The target is an ArsR family transcriptional regulator from Anaerolineales.

Target sequence: MTQIQNEYTTSAVVFQLLAHPYRLQILDELRRGDACVCHLQAVLGRTQAYVSQQLRILREADVVIDEKDGLNVYYRIVNPHILQLMEVLMGQAKPSRSVPACPCPRCTEEEVCCN

Starting antibody Fv, numbered sequentially along each chain: VH: QVQLVQSGAEVKKPGSSVKVSCKASGYNITSKMTHWVRQAPGQGLEWIGYIYPYFNAIEYNQKFKDKATITADESTNTAYMELSSLRSEDTAVYYCARGFFGMHYWGQGTLVTVSS VL: DIQMTQSPSTLSASVGDRVTITCSASSSLITIHWYQQKPGKAPKLLIYTTTNLHSGVPARFSGSGSGTEFTLTISSLQPDDFATYYCHQDDSSPFTFGQGTKVEVK

Here is the predicted structure of the unmutated complex.
């Protein structure tokens, strides 16, 4: 059969979600504040398609949600387990910073980045 | 639009088995965790197990490990739960539900009645 | 197994009342979820991960708590809110639900 049935299965799935460098980088940036795809693109140095694919994996696993704010869409972490694990492994979230390559005015501000 | 549509009600004799289907639409069943939950008449909710095909993950509540078998068919976008060796205590409404942190979408439920 | 105990089991209330339902866990939890169920219908997610409103859920619903004590609050009860409410944990297998709280007309 394709799976092992035991009490550690759900925890293993959580670690598999974290076991990807670019997903960790996306999550680390989202720990600093909600962000749009263009912000994450600039941080990761990857295409929009690649970033959107990684976000889709996280969204489909209910780790992040996307929310519309007018014409803009931004992502937010909604899973406290992920937040706690990242704090243990990588330390406290660092402050948000501006991302000049993102055209959204919020991405050039110290407070909130979004398209 | 996300939707989970379950197979119709079943009336079964003790000792037989039943297979309940849960057809997903609006998403690919392989990318999401699908749970099975039961509710006996007048009772609360009881988790049976889940399948998450992308991660090759299945987990059962130990209470149901020898009662329930959960599968998924990617080609028909359908999850299944088979209940074996049915007893009158297995009479309940059985729900499929989708979500990894909370069960965000639910099927309409399938009543399984076990009586002689 | 983590036992989830809701209080009260039944609550009589009037439209406009502030309603508070508590859920106590036998072990510390990171997060819990809340569902509403009406007779003959599937449960419907209201609050996930303790505080997050599910899409389409009215803002009068809110969730709070940590550790072993969690609360669902309805700020101003509406006619559509008479139902049974369940808390749920998926921190630790097996995943478990509270026994339910029925909110009924006073």
């Amino acid at each position: 059969m394709t799976q092992i049935q035991n009490e550690y299965t759900t925890s293993a799935v959580v670690f598999q979600l974290l076991a990807h460098p670019y997903r960790l980088q996306i999550l680390d940036e989202l720990r600093r504040g909600d962000a749009c795809v263009c912000h994450l693109q600039a941080v990761l140095g990857r295409t929009q398609a690649y970033v959107s694919q990684q976000l889709r994996i996280l969204r489909e696993a209910d780790v992040v949600i996307d929310e519309k704010d007018g014409l803009n869409v931004y992502y937010r972490i909604v899973n406290p387990h992920i937040l706690q694990l990242m704090e243990v492994l990588m330390g406290q979230a660092k402050p948000s910073r501006s991302v000049p390559a993102c055209p959204c005015p919020r991405c050039t501000e110290e407070e909130v980045c979004c398209n | 639009q996300v939707q989970l549509v379950q197979s119709g009600a079943e009336v079964k004799k003790p000792g037989s088995s039943v297979k309940v289907s849960c057809k997903a639409s609006g998403y690919n069943i392989t990318s999401k965790m699908t749970h099975w939950v039961r509710q006996a008449p007048g009772q609360g909710l009881e988790w049976i197990g889940y399948i998450y095909p992308y991660f090759n993950a299945i987990e059962y509540n130990q209470k149901f490990k020898d009662k329930a078998t959960i599968t998924a068919d990617e080609s028909t976008n359908t999850a299944y739960m088979e209940l074996s060796s049915l007893r009158s205590e297995d009479t309940a409404v059985y729900y499929c539900a989708r979500g990894f942190f909370g069960m965000h979408y639910w099927g309409q439920g399938t009543l399984v009645t076990v009586s002689s | 197994d983590i036992q989830m105990t809701q209080s009260p089991s039944t609550l009589s209330a009037s439209v406009g009342d502030r309603v508070t339902i508590t859920c106590s866990a036998s072990s510390s939890l990171i997060t819990i979820h809340w569902y509403q169920q009406k007779p003959g219908k599937a449960p419907k997610l209201l609050i996930y991960t303790t505080t997050n409103l599910h899409s389409g859920v009215p803002a009068r619903f809110s969730g709070s708590g940590s550790g072993t004590e969690f609360t669902l609050t309805i700020s101003s009860l509406q006619p559509d809110d008479f139902a049974t409410y369940y808390c749920h944990q998926d921190d630790s297998s097996p995943f478990t639900f509270g026994q339910g709280t029925k909110v009924e007309v006073k």

All structures and binding effects here are computed rather than measured, so they may be mistaken.

The first variant, light-chain I30→L in CDR-L1, is predicted to leave the stability of the complex about unchanged. Isoleucine rests against target P80, H81 and Q84, while leucine reaches only the first two. A similarly sized hydrophobic side chain seems to serve about as well, and the starting design remains the reference.

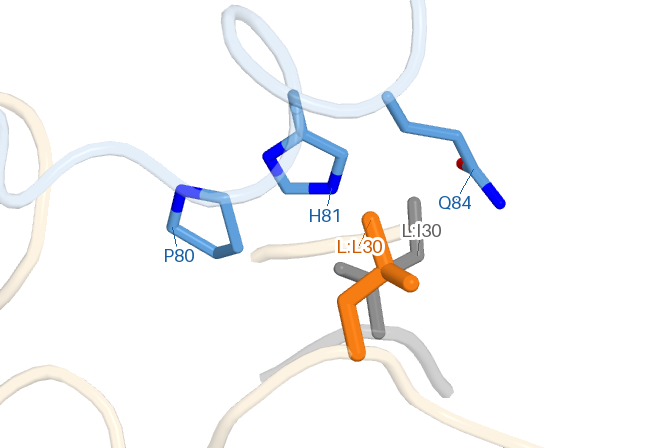
Light-chain I30→L beside target P80, H81 and Q84, with the old side chain in gray, the new one in orange and target residues in blue. These views use one predicted model apiece and draw its polar contacts as dashes; a bond that most other predictions lack is treated as absent in the text.

Light-chain D91→K in CDR-L3 is predicted to destabilize the complex severely. The aspartate lies against target H81 and hydrogen bonds to it. With lysine, the antibody cannot be placed reliably, perhaps because a long, positive side chain cannot replace a short hydrogen bond acceptor.

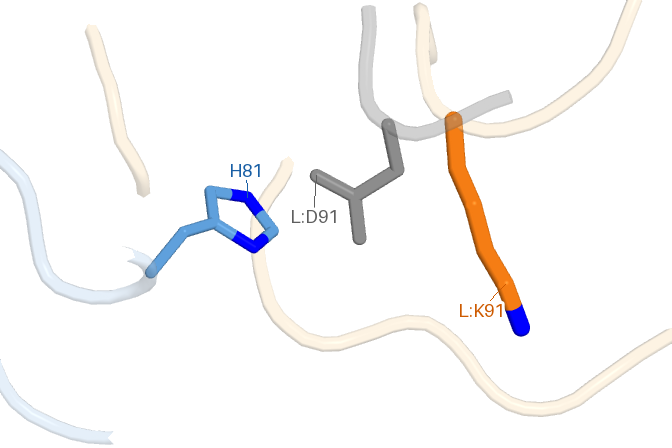
Light-chain D91→K next to target H81.

With heavy-chain K32→H in CDR-H1, the antibody is expected to be a much stronger binder. Histidine keeps lysine's packing against target E60 and its hydrogen bond to that residue's backbone, but gives up the salt bridge to target D62. Heavy-chain F100 now packs against that aspartate, so the compact ring may allow a closer fit that outweighs the lost charge pair. This variant becomes the reference.

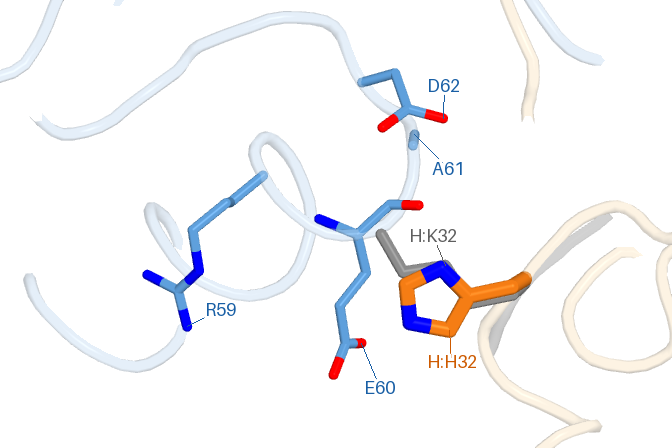
Heavy-chain K32→H with target R59, E60, A61 and D62.

Heavy-chain F55→V in CDR-H2 is expected to give a far weaker binder. The phenylalanine covers V13, Q16 and L17 on a target helix. Valine yields no dependable bound structure and is probably too short to span this largely hydrophobic patch.

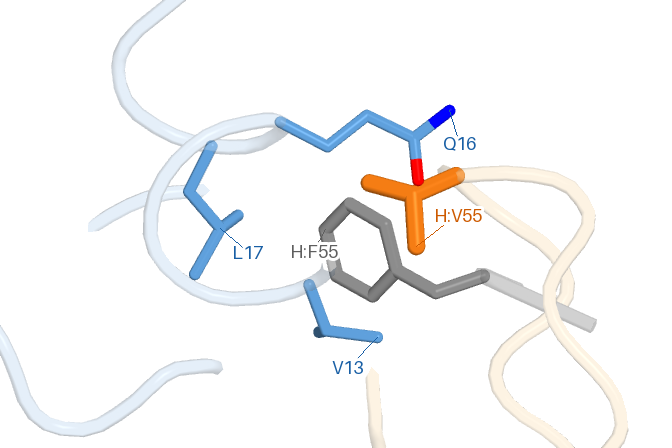
Heavy-chain F55→V beside target V13, Q16 and L17.

At the same position, heavy-chain F55→Q is predicted to destabilize the complex greatly. Glutamine hydrogen bonds to target Q16 but loses the ring's packing. Heavy-chain H32 also loses its bond to the target E60 backbone, and heavy-chain Y50 switches from target T10 to N6 and T9. A polar contact appears to be poor compensation for uncovering the helix.

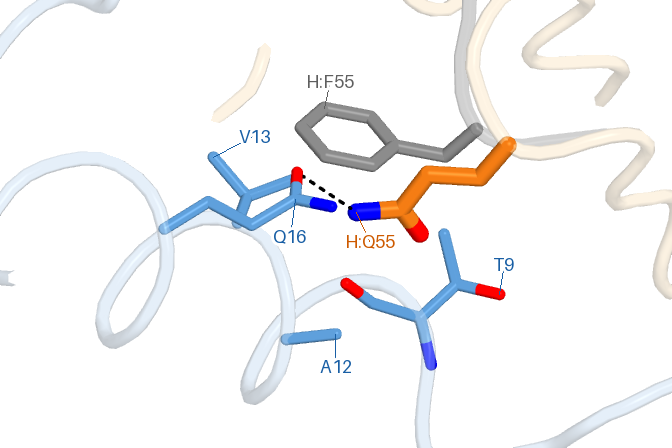
Heavy-chain F55→Q near target T9, A12, V13 and Q16, with the old binder laid onto the new pose.

The light-chain I30→S variant is expected to be a weaker binder. Serine makes hydrogen bonds to target H81 and Q84 but no longer packs against target P80 or Q84. Since leucine keeps the proline contact and is tolerated, nonpolar bulk there seems more useful than extra hydrogen bonds.

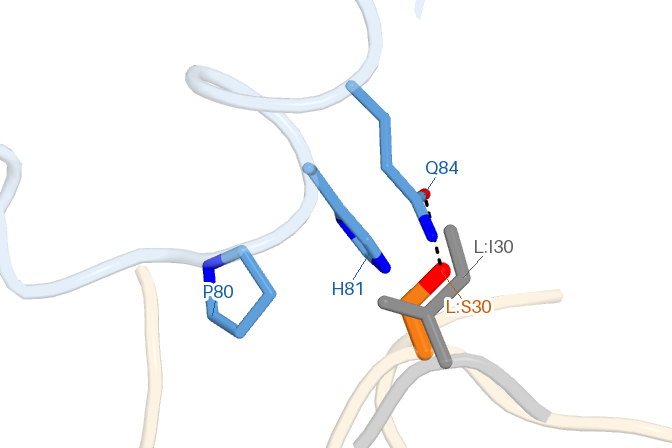
Light-chain I30→S with target P80, H81 and Q84.

In CDR-H3, heavy-chain F101→M is predicted to make little difference to stability. Methionine loses the ring's contact with target H81, but still packs against target D62 and N79, and its backbone hydrogen bonds to that aspartate. A flexible hydrophobic side chain apparently does much the same job. The reference keeps phenylalanine.

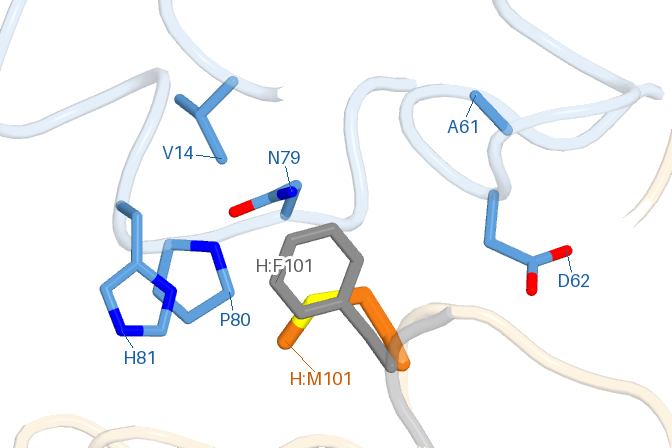
Heavy-chain F101→M among target V14, A61, D62, N79, P80 and H81.

Heavy-chain M33→A in CDR-H1 is predicted to stabilize the complex. Neither side chain touches the target consistently, so direct contacts do not explain the gain. Elsewhere, heavy-chain F100 and F101 both gain packing against target V14, and the latter's backbone bonds to target D62, while some contacts with target T10, V13 and L17 disappear. The smaller residue may let CDR-H3 settle differently. This mutation joins heavy-chain K32→H in the reference.

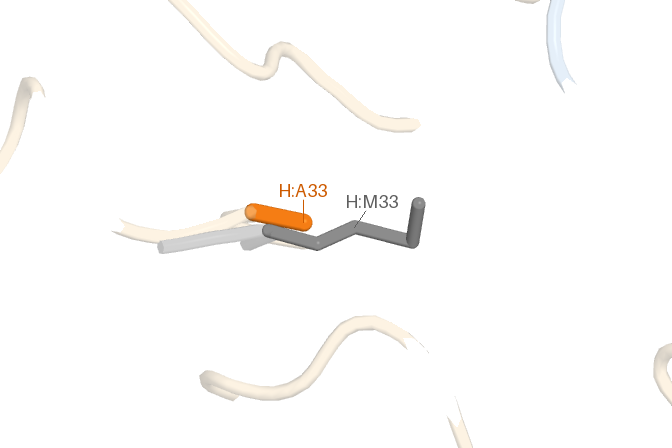
Heavy-chain M33→A, with no target residue close enough to be drawn.

Heavy-chain Y54→D in CDR-H2 is expected to make a much weaker binder. Tyrosine only grazes target I57, and aspartate finds no steady partner. Yet the antibody shifts, losing the packing of heavy-chain H32 on target E60 and of heavy-chain F55 on target L17. The ring may help position its neighbors.

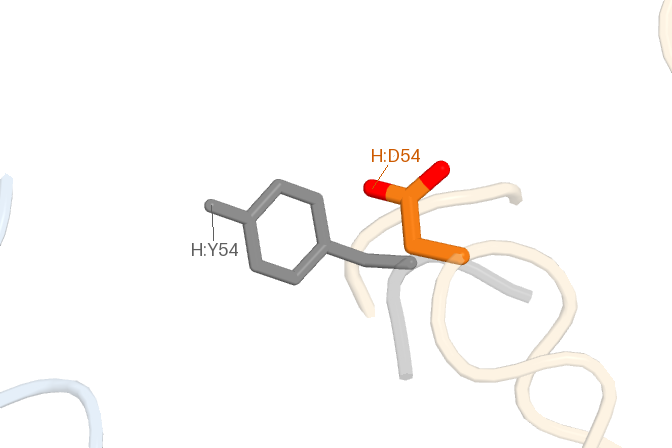
Heavy-chain Y54→D, with the old binder laid onto the new pose and no target residue near enough to be drawn.

For light-chain F95→L in CDR-L3, predicted stability stays about the same. Leucine loses phenylalanine's contact with target T10, which suggests that this contact contributes little. The mutation is not carried forward.

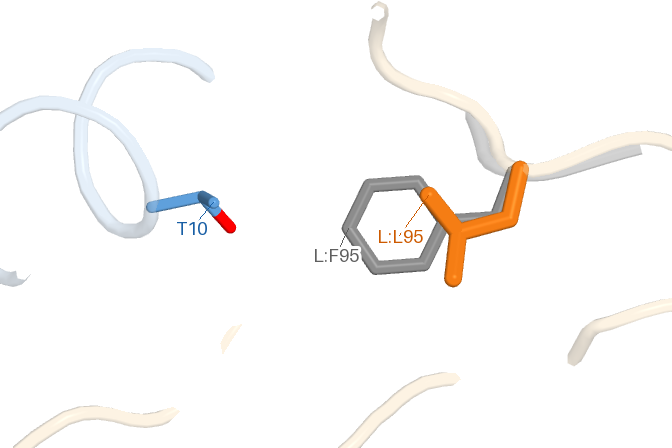
Light-chain F95→L near target T10.

Heavy-chain Y54→R is predicted to destabilize the complex sharply. Replacing the ring that brushes target I57 leaves no trustworthy bound structure to inspect. Because both charges fare badly here, the likelier cause is losing tyrosine's shape or introducing any charge at all.

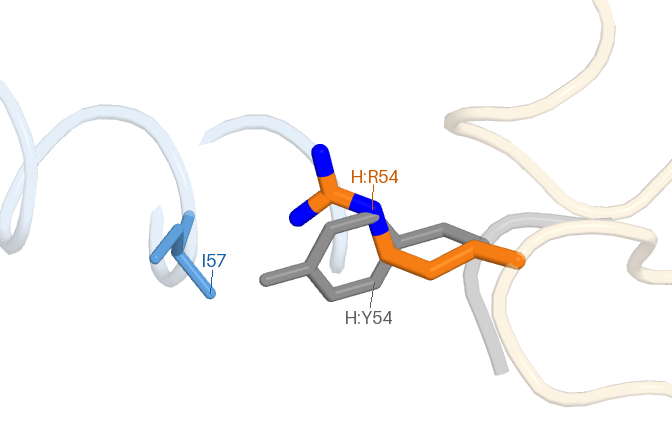
Heavy-chain Y54→R near target I57, with the variant laid onto the earlier design's pose.

An antibody carrying heavy-chain F55→W is expected to be a far weaker binder. Phenylalanine fits against target V13, Q16 and L17, whereas the tryptophan variant cannot be positioned with confidence. Taken with valine and glutamine, this suggests that the patch needs a hydrophobic side chain of a particular size.

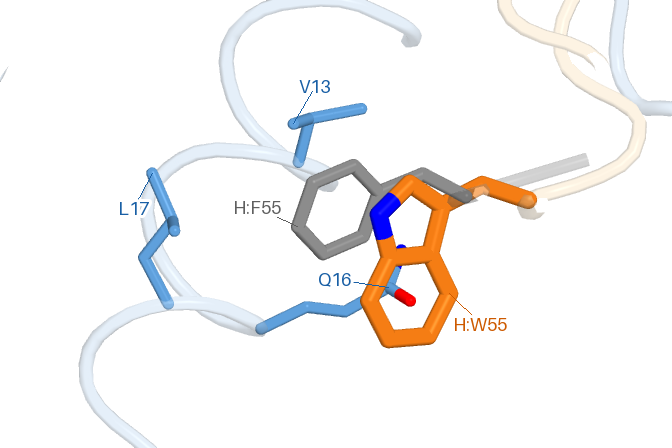
Heavy-chain F55→W beside target V13, Q16 and L17, with the variant laid onto the earlier design's pose.

Heavy-chain G99→N in CDR-H3 is predicted to destabilize the complex greatly. Glycine makes only glancing contact with target D62, and the binding arrangement becomes uncertain with asparagine. There may be no room for a side chain, or the loop may need glycine's backbone freedom to present heavy-chain F100 and F101.

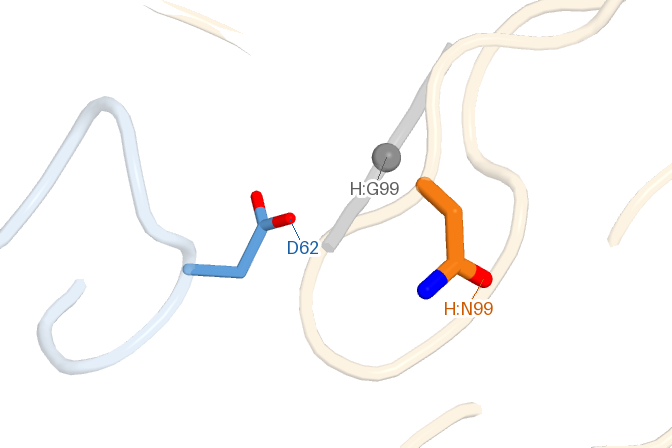
Heavy-chain G99→N near target D62, with the variant laid onto the earlier design's pose.

With heavy-chain H32→R, a much weaker binder is expected. Histidine packs against target E60 and bonds to its backbone, while arginine gives no reliable model of the complex. Positive charge looks attractive beside target E60 and D62, but both arginine and lysine trail histidine, suggesting that fit matters more.

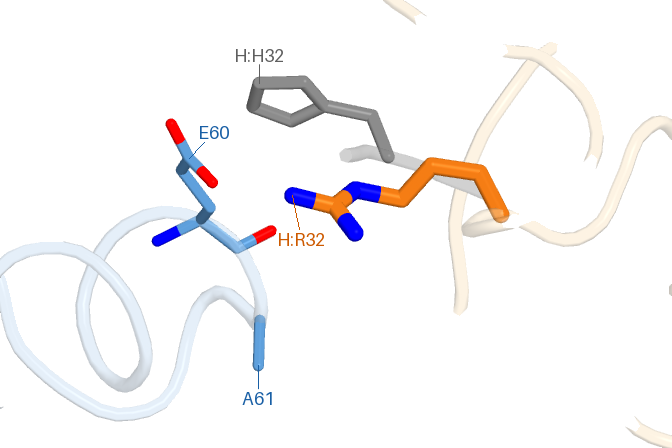
Heavy-chain H32→R beside target E60 and A61.

Heavy-chain H32→I is predicted to destabilize the complex. Isoleucine still lies against target E60, but its side chain cannot hydrogen bond to the backbone there. A new bond from heavy-chain S31 to the same glutamate apparently does not make up the difference. Histidine's advantage may be that it combines compact packing with hydrogen bonding.

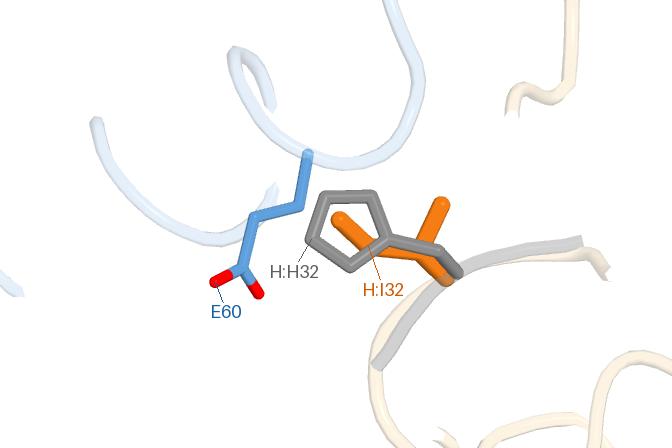
Heavy-chain H32→I next to target E60.

The heavy-chain E59→N variant in CDR-H2 is expected to bind about as well as the reference. Asparagine retains packing against target T9 and a hydrogen bond to target T10, but loses contact with target E7 and the bond to the T10 backbone. The negative charge seems dispensable, though the reference keeps glutamate.

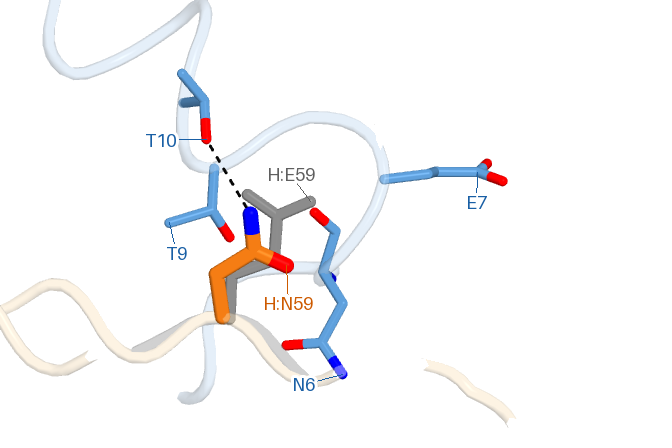
Heavy-chain E59→N with target N6, E7, T9 and T10.

The best design overall is heavy-chain K32→H + M33→A. It is expected to be a much stronger binder than the starting antibody, with moderate confidence in its modelled interface.

Final sequence: VH: QVQLVQSGAEVKKPGSSVKVSCKASGYNITSHATHWVRQAPGQGLEWIGYIYPYFNAIEYNQKFKDKATITADESTNTAYMELSSLRSEDTAVYYCARGFFGMHYWGQGTLVTVSS VL: DIQMTQSPSTLSASVGDRVTITCSASSSLITIHWYQQKPGKAPKLLIYTTTNLHSGVPARFSGSGSGTEFTLTISSLQPDDFATYYCHQDDSSPFTFGQGTKVEVK

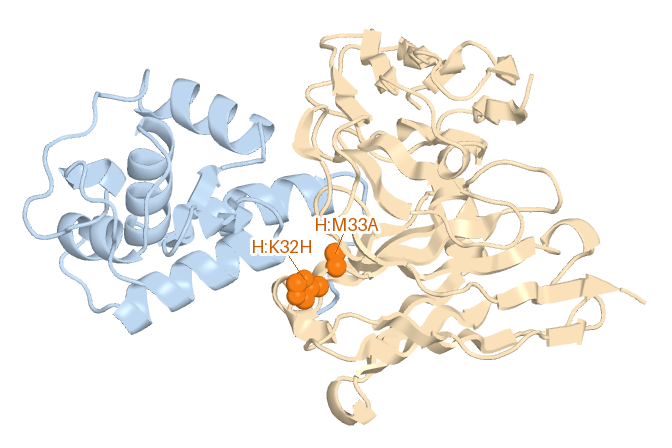
The whole final complex, with the target in pale blue, the binder in pale orange and the side chains of heavy-chain K32→H + M33→A as orange spheres.

Against this target, the predictions favor a hydrophobic center. Heavy-chain F55 covers target V13, Q16 and L17, while heavy-chain F100 and F101 bridge from target V14 toward D62, with methionine an acceptable substitute at 101. Nearby in the heavy chain, they favor histidine at 32 to bond with the target E60 backbone, a small alanine at 33, tyrosine at 54 and glycine at 99, although the last three make little or no direct contact.

Around that center, the predictions favor a hydrophobic side chain at light-chain 30 against target P80 and aspartate at light-chain 91 for target H81. Either glutamate or asparagine at heavy-chain 59 can supply a hydrogen bond to target T10. The changes to avoid are resizing heavy-chain F55, trading hydrophobic packing for hydrogen bonds, putting a charge at heavy-chain 54, adding bulk at heavy-chain 99, and placing long, positive side chains at heavy-chain 32 or light-chain 91.